The surface this antibody covered was a stretch of beta strands and their flanking loops on a DUF2141 domain-containing protein from Xanthomonadaceae. All the structures and binding outcomes here were estimated by computation, and none was measured.

The target sequence: MHRFARRAFLLSSLLATTTVGAQAAELTVVLHDVRAQAGLIKIALVDSQEGWEGKAAPVQATGAPPSGGQATFVFEDLKPGAYAVLVTHDENGNGKLDSNMIGMPIEAYGFSNNPRVMRKPTWDEARIEVGADDAAIDITLR

The starting antibody Fv: VH: QVQLVQSGAEVKKPGASVKVSCKAFGYTSTNAIIHWVRQAPGQGLEWVGWIFLENGKTNYAQKFQGRVTMTRDTSISTAYMELSRLRSDDTAVYYCARQDVNAPNKIIWGQGTMVTVSS VL: DIQMTQSPSSVSASVGDRVTIACRASESIGFFLNWYQQRPGKAPQLLIYAAVRLQSGVPSRFSGSGSGTDFTLTINSLQPEDFATYYCQQYSSIRWTFGGGTKLEIK

This is the structural model for those sequences.
């Protein structure tokens, strides 16, 4: 009468294999309407309102030169949760956002969810949910 | 898994040119930037420029404009940096570094190539 | 180009010490900053990216902080393998620039 030990061992190994690691996701961000072929596309991924407001560091921040009308960025190993994406295209590559004479940004920008506002969107307007599965979003630069 | 292997050490006279190669193993994507960074003996890191493998576009540090040429041959996964009109203060280790365009933490460095310029 | 000023240029410290290294950008670079460790005779290795994010495989005694123009690398409880040269590097502009380096020496 020793079959109980074998069943307990199998249940133990099943429980050990169902945790945490299956929850990491990849987020693919596809940018559309890349209008200039010079400079640097800069992208930041944040996971909180404080990150969105610049009070906390982003999850990731990166950049690449443009190549064609689209650009793709991939963020790996994301825990399930809320995120937002901010994109600027620093078209002259100088590391800053250029403005016209009345202080409005000249260079292209975009946000997750493509909010239709004439200001920086709120965290709630820009946020997306990343679950257990890999995801993709589209951002149209303006 | 990705490795960058650079060409061997070079000894040159002032006024000559040098061409350093950087071959990638285990990776074939052209969605990457190859940076060139040099380090004179006992000195800090100095960025020389980059080449975008996708389209061959380059950007050079102002100090090297007119003396450096960066090229690539994507069919053999190799980038090149050529520095002309060499001076003794060009003596340095020259590194290539591959930056994956999609990931800021995917920067792989070559082993470095010593270039010595002496009379 | 964006100038990166690093201080101090060298530090003498003992195993177990807490060490901080400062890096200042000539204009705002947001969080677009890397920290590298370089051992003698070796290529630089990425330590921290996005100013604060620890590269995979880097011990948790390393941390980065700051944004904009002022950045700090901190090493808590210094270990023998930490004696190396450290560089900050901005990637906010299309052209990389490095700080002058900080050599960390054993006392």
């Amino acid at each position: 009468m020793h079959r109980f030990a074998r069943r307990a061992f199998l249940l133990s190994s099943l429980l050990a294999t169902t945790t945490v690691g299956a929850q990491a996701a990849e987020l693919t961000v596809v940018l559309h309407d890349v209008r200039a072929q010079a400079g640097l596309i800069k992208i930041a991924l944040v996971d909180s309102q404080e990150g969105w407001e610049g009070k906390a560091a982003p999850v990731q921040a990166t950049g690449a030169p443009p190549s064609g009308g689209q650009a793709t960025f991939v963020f790996e190993d994301l825990k399930p949760g809320a995120y937002a994406v901010l994109v600027t295209h620093d078209e002259n590559g100088n590391g800053k956002l250029d403005s016209n004479m009345i202080g409005m940004p000249i260079e292209a920008y975009g946000f997750s969810n493509n909010p239709r506002v004439m200001r920086k969107p709120t965290w709630d307007e820009a946020r997306i949910e990343v679950g257990a599965d890999d995801a993709a979003i589209d951002i149209t630069l303006r | 898994q990705v490795q960058l292997v650079q060409s061997g050490a070079e000894v040159k006279k002032p006024g000559a040119s040098v061409k350093v190669s950087c071959k990638a193993f285990g990776y074939t994507s052209t969605n990457a930037i190859i940076h060139w960074v040099r380090q004179a003996p006992g000195q800090g890191l100095e960025w020389v420029g980059w080449i975008f493998l996708e389209n061959g576009k380059t950007n050079y540090a102002q100090k090297f404009q007119g003396r450096v040429t960066m090229t690539r041959d994507t069919s053999i996964s190799t980038a090149y940096m050529e520095l002309s009109r060499l001076r003794s203060d060009d003596t340095a280790v020259y590194y290539c570094a591959r930056q994956d365009v999609n990931a800021p933490n995917k920067i792989i460095w070559g082993q470095g190539t010593m270039v010595t310029v002496s009379s | 180009d964006i100038q990166m000023t690093q201080s101090p240029s060298s530090v003498s410290a003992s195993v177990g010490d807490r060490v901080t290294i400062a890096c200042r950008a000539s204009e705002s670079i947001g969080f677009f900053l890397n920290w590298y460790q370089q051992r003698p005779g070796k290529a630089p290795q990425l330590l921290i990216y996005a100013a604060v994010r620890l590269q995979s495989g880097v011990p948790s005694r390393f941390s980065g902080s700051g944004s904009g123009t002022d950045f700090t690398l901190t090493i808590n409880s210094l270990q023998p393998e930490d004696f190396a040269t450290y560089y900050c590097q901005q990637y906010s502009s299309i052209r990389w620039t490095f700080g002058g380096g900080t050599k960390l020496e054993i006392k």

Residues were numbered sequentially along each chain, not by an antibody scheme. Each mutant was built on, and compared with, the best design so far, the incumbent.

We began with light-chain I94L, in CDR-L3, where isoleucine lay against target Gly39 and Gly93 and shared a backbone hydrogen bond with the latter. The predicted binding outlook was negative. Leucine instead met target Leu40, Ala64 and Pro65, and heavy-chain Lys106 lost its salt bridge to target Glu76. Moving the side chain's branch point may have shifted how the antibody sat.

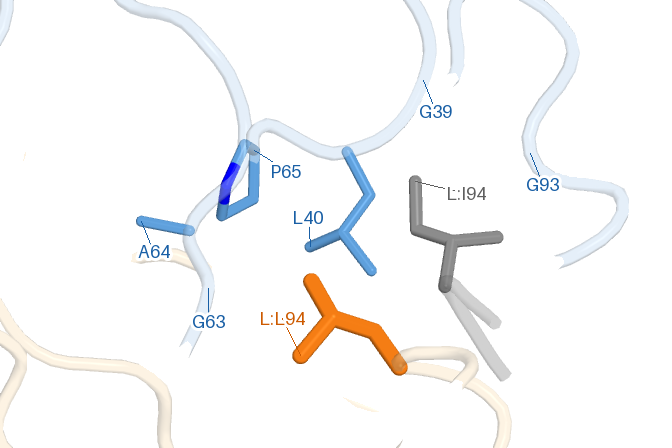
Light-chain I94L, with the old side chain gray, the new one orange, and target residues including Gly39, Leu40, Pro65 and Gly93 blue. In every panel, a dashed line is a polar contact in that particular model; a bond that most other predictions lack is treated as absent in the text.

Light-chain V52M replaced a CDR-L2 valine that rested on target Ala57. In terms of computed binding, it was neither a gain nor a loss. Methionine touched the same alanine, its extra length apparently finding nothing more to hold.

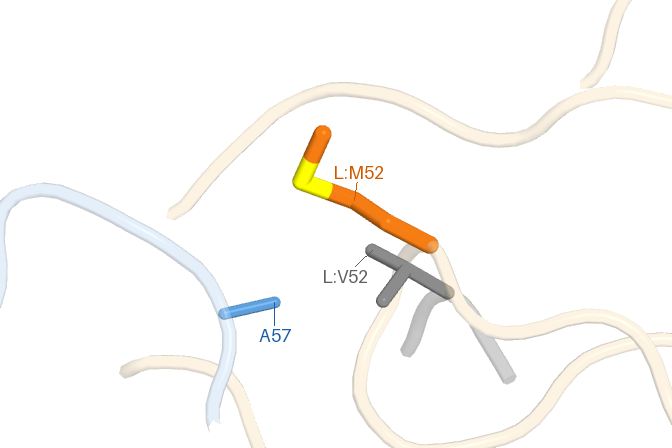
Light-chain V52M beside target Ala57.

Heavy-chain I33V shortened a CDR-H1 isoleucine that leaned on target Pro65. With this mutation, predicted affinity held steady. Valine still reached the proline ring, suggesting that the missing carbon had contributed little.

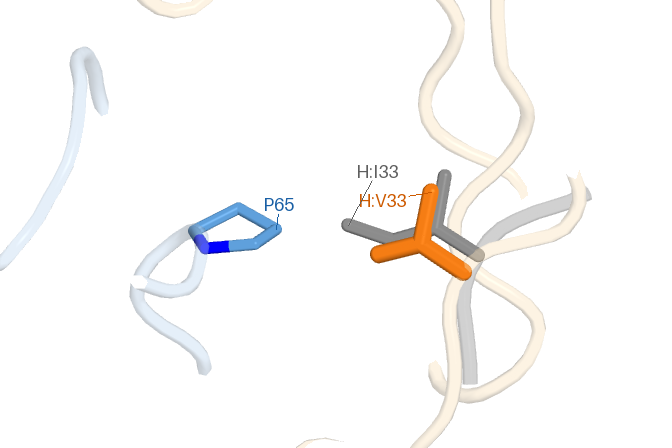
Heavy-chain I33V beside target Pro65.

In CDR-H3, heavy-chain N102L exchanged an asparagine lying against target Val74. The modelled complex showed essentially unchanged binding. Leucine kept that contact and added target Thr72, but a greasier side chain seemed to earn little there.

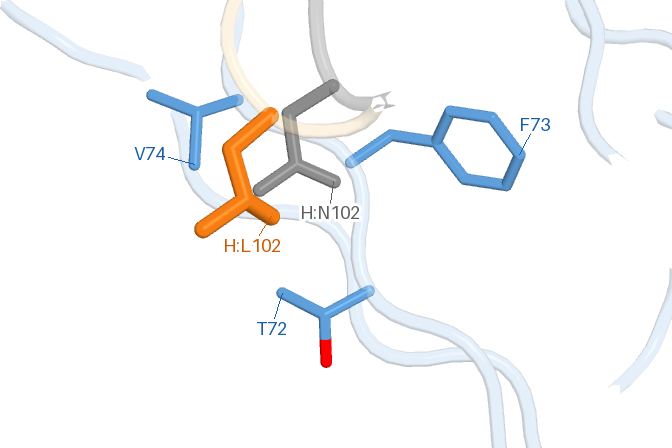
Heavy-chain N102L with target Thr72, Phe73 and Val74.

Light-chain S92A removed the hydroxyl from a CDR-L3 serine that hydrogen-bonded to target Lys42 through both side chain and backbone. The interaction was predicted to be unaffected. Alanine retained the backbone bond, so the hydroxyl was probably dispensable.

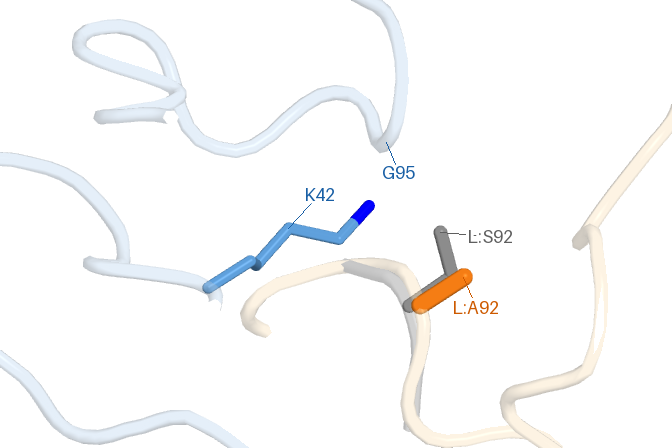
Light-chain S92A with target Lys42 and Gly95.

Light-chain F31M changed a CDR-L1 phenylalanine spread across target Ala56, Ala57 and Pro58. The computed verdict was strongly unfavorable. The antibody could no longer be placed reliably, leaving no new contacts to describe. Plausibly, a flexible methionine could not stand in for a broad, rigid ring against that loop.

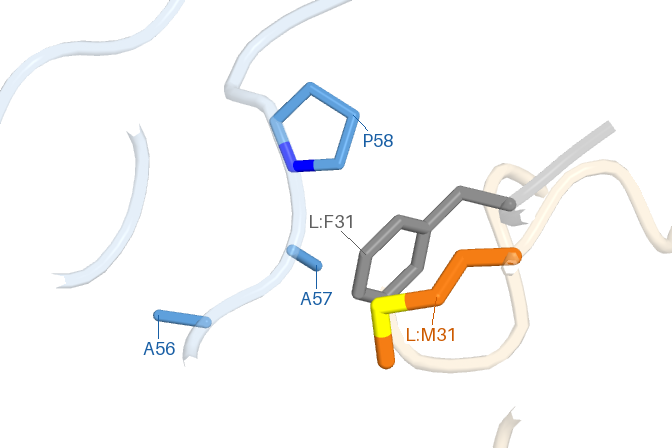
Light-chain F31M with target Ala56, Ala57 and Pro58.

Light-chain Y49L altered a framework tyrosine that had no consistent contact with the target. The predicted outlook was neutral. Leucine found no regular partner either. Heavy-chain Lys106 lost its salt bridge to target Glu76, which suggested that this charge pair was not essential.

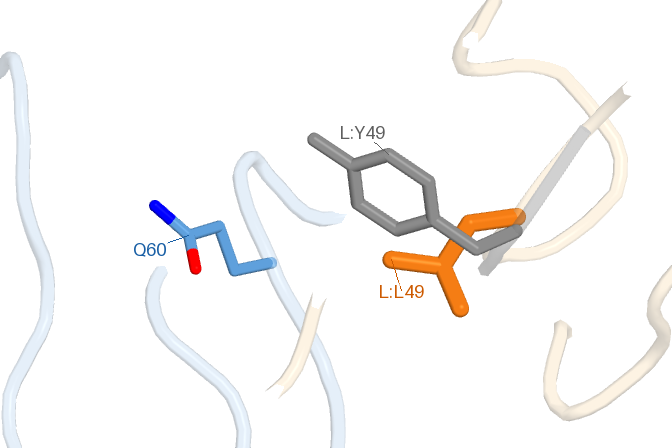
Light-chain Y49L near target Gln60.

Heavy-chain I33W put tryptophan in place of the isoleucine on target Pro65. For modelled binding, this was a step backward from the incumbent, still the starting design. Tryptophan touched target Ala64 as well as Pro65, and heavy-chain Lys57 gained a hydrogen bond to the backbone of target Pro66. Those additions did not explain the loss, though crowding was a possibility.

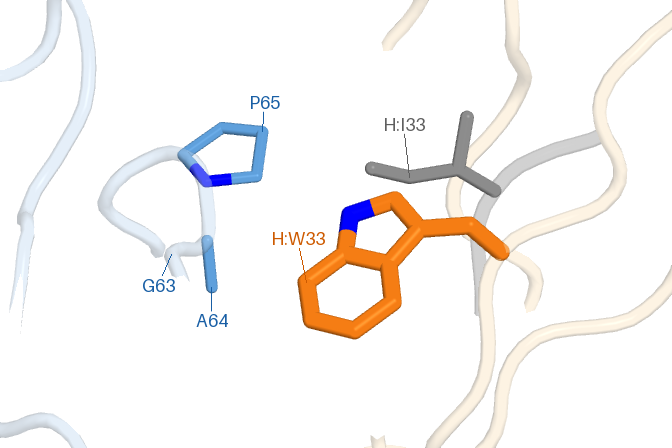
Heavy-chain I33W with target Gly63, Ala64 and Pro65.

Heavy-chain P104V replaced a CDR-H3 proline that sat on target Thr62. Predicted affinity rose, and this mutant became the incumbent. Valine contacted target Gln60 along with Thr62, while heavy-chain Gln99 gained a hydrogen bond to the backbone of target Gly63. Proline restricts the backbone and lacks an amide hydrogen, so removing it may have let the loop settle against the strands.

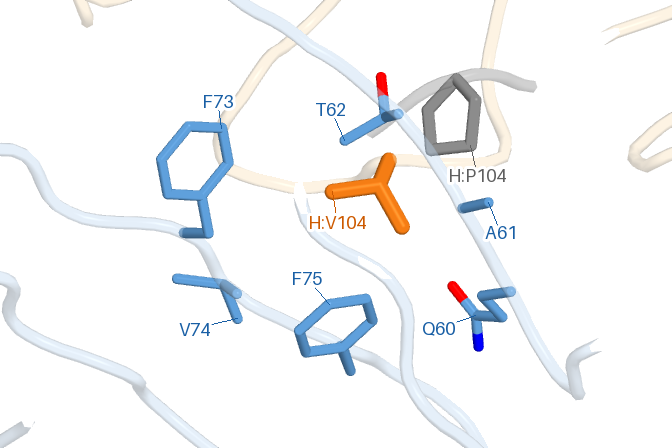
Heavy-chain P104V with target residues including Gln60, Thr62 and Val74.

On that background, light-chain V52A trimmed the valine resting on target Ala57. The complex showed improved computed binding, and the mutation was carried forward. Alanine only grazed Ala57, while light-chain Phe31 now reached target Gly54 too. Since methionine had changed little, I would infer that bulk was tolerated here, but that a small residue let the nearby ring seat better.

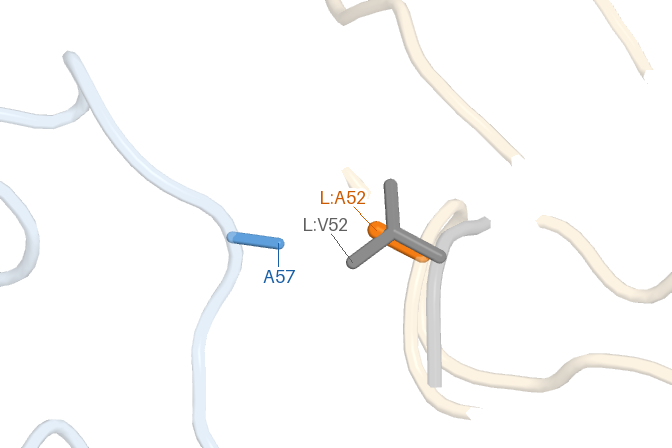
Light-chain V52A beside target Ala57.

Light-chain S28A changed a CDR-L1 serine that just brushed target Gly95. Binding was expected to stay about the same. Alanine made an equally faint contact, as one might expect at the rim of an interface.

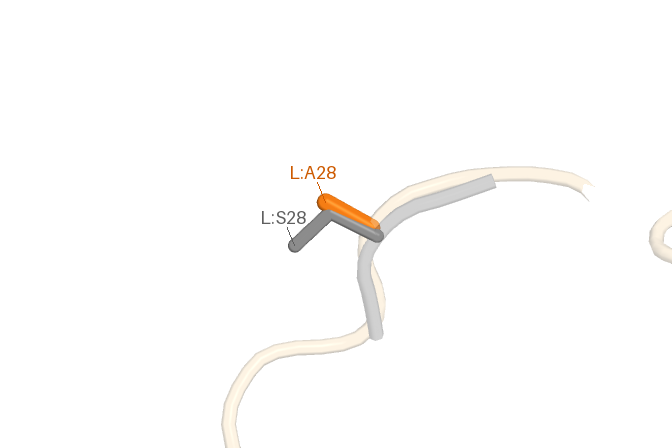
Light-chain S28A, with no target residue close enough to be drawn.

Light-chain S93G removed a CDR-L3 side chain lying against target Asn94. The predicted verdict was neutral. Glycine skimmed target Leu40, Gly93, Asn94 and Gly95. Elsewhere, heavy-chain Asn105 gained a hydrogen bond to the backbone of target Ala61, and light-chain Glu27 met target Lys96. These gains perhaps only offset the looser local fit.

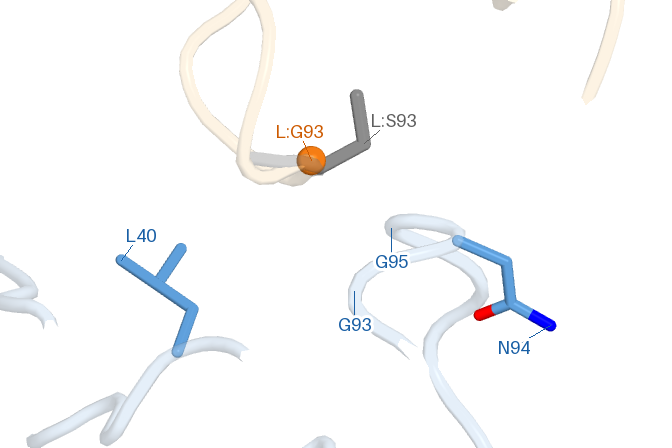
Light-chain S93G with target Leu40, Gly93, Asn94 and Gly95.

Heavy-chain V101L lengthened a CDR-H3 valine that touched target Ala64 and Phe73. The modelled outlook was positive, making this the new incumbent. Leucine kept both contacts and formed a backbone-to-backbone hydrogen bond with target Val74. Heavy-chain Asn31 bonded to the backbone of target Thr72, heavy-chain Gln99 bonded to target Thr62, and heavy-chain Ile33 reached target Ala64, although light-chain Ser93 left target Asn94. A better hydrophobic fit may have aligned the surrounding polar groups.

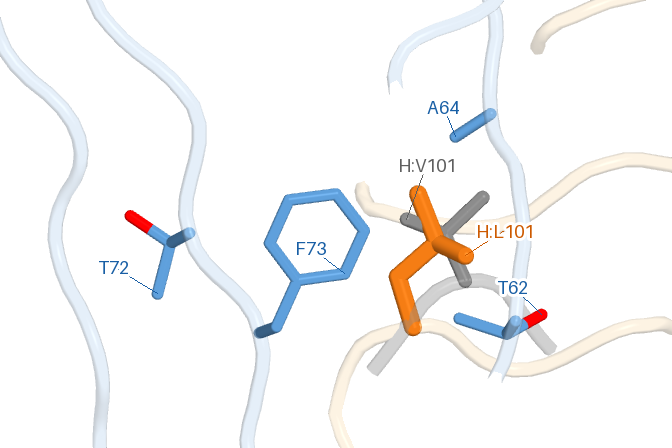
Heavy-chain V101L with target Thr62, Ala64, Thr72 and Phe73.

Light-chain R53L replaced a CDR-L2 arginine that lay along target Ala57 and Val59 and hydrogen-bonded to the target backbone at Ala57 and Pro58. In predicted binding, it fell behind the incumbent. Leucine kept only the Val59 contact, and its side chain's inability to donate hydrogen bonds was the likely cost.

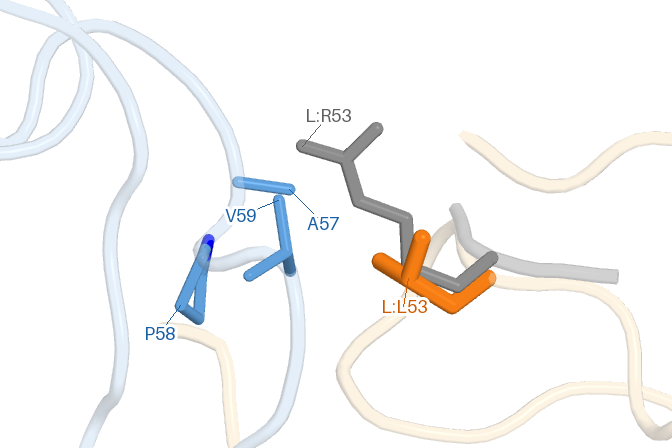
Light-chain R53L with target Ala57, Pro58 and Val59.

Heavy-chain N102Y swapped the asparagine on target Val74 for an aromatic residue. Computed affinity held level, and the incumbent stayed. Tyrosine added target Thr72, but heavy-chain Ala103 lost touch with target Glu76, and heavy-chain Asn105 lost its bond to the backbone of target Ala61. As with leucine, extra reach seemed to bring no net benefit.

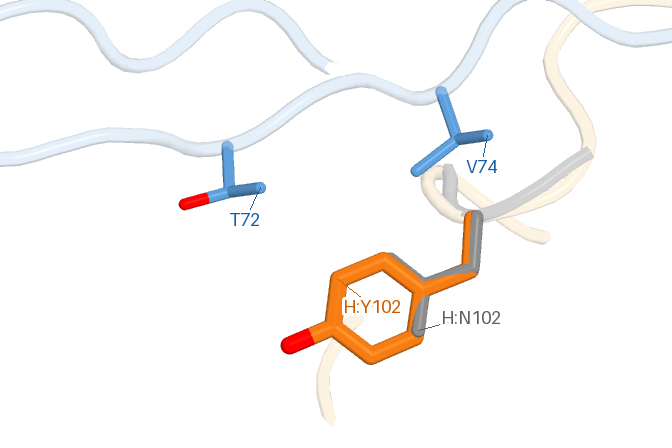
Heavy-chain N102Y with target Thr72 and Val74.

The best design therefore combined heavy-chain V101L/P104V with light-chain V52A. It was predicted to bind far better than the start, with a confidently modelled interface.

Its sequence: VH: QVQLVQSGAEVKKPGASVKVSCKAFGYTSTNAIIHWVRQAPGQGLEWVGWIFLENGKTNYAQKFQGRVTMTRDTSISTAYMELSRLRSDDTAVYYCARQDLNAVNKIIWGQGTMVTVSS VL: DIQMTQSPSSVSASVGDRVTIACRASESIGFFLNWYQQRPGKAPQLLIYAAARLQSGVPSRFSGSGSGTDFTLTINSLQPEDFATYYCQQYSSIRWTFGGGTKLEIK

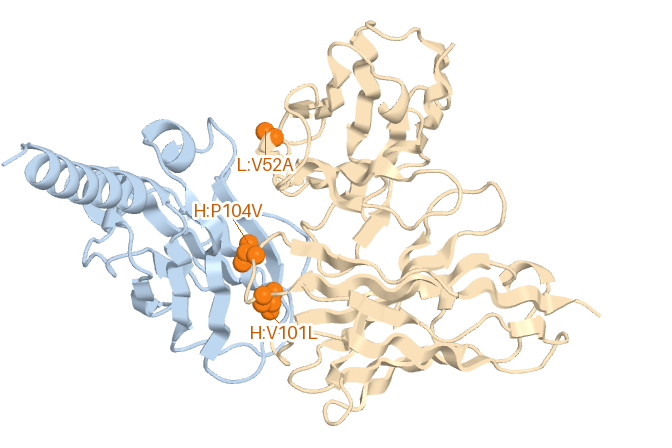
The whole final complex, target pale blue and antibody pale orange, with the side chains of heavy-chain V101L/P104V and light-chain V52A as orange spheres.

So what did this target want? Along its strands, the predictions favored aliphatic residues in CDR-H3: heavy-chain Leu101 and Val104 together covered target Thr62, Ala64 and Phe73 through Phe75, and both paired their backbones with target Val74. Around target Pro65, they favored a modest branched residue at heavy-chain 33, alongside the untested aromatics heavy-chain Trp50 and Phe52.

At the target loop around Ala57, the preference was for an aromatic ring at light-chain 31, a small residue at light-chain 52, and a hydrogen-bonding arginine at light-chain 53. Near target Gly39, isoleucine suited light-chain 94. Heavy-chain 102 and light-chain 28, 49, 92 and 93 tolerated the mutations tried without benefiting. The predictions argued against proline at heavy-chain 104, tryptophan at heavy-chain 33, leucine at light-chain 53 or 94, and above all trading the ring of light-chain Phe31 for methionine.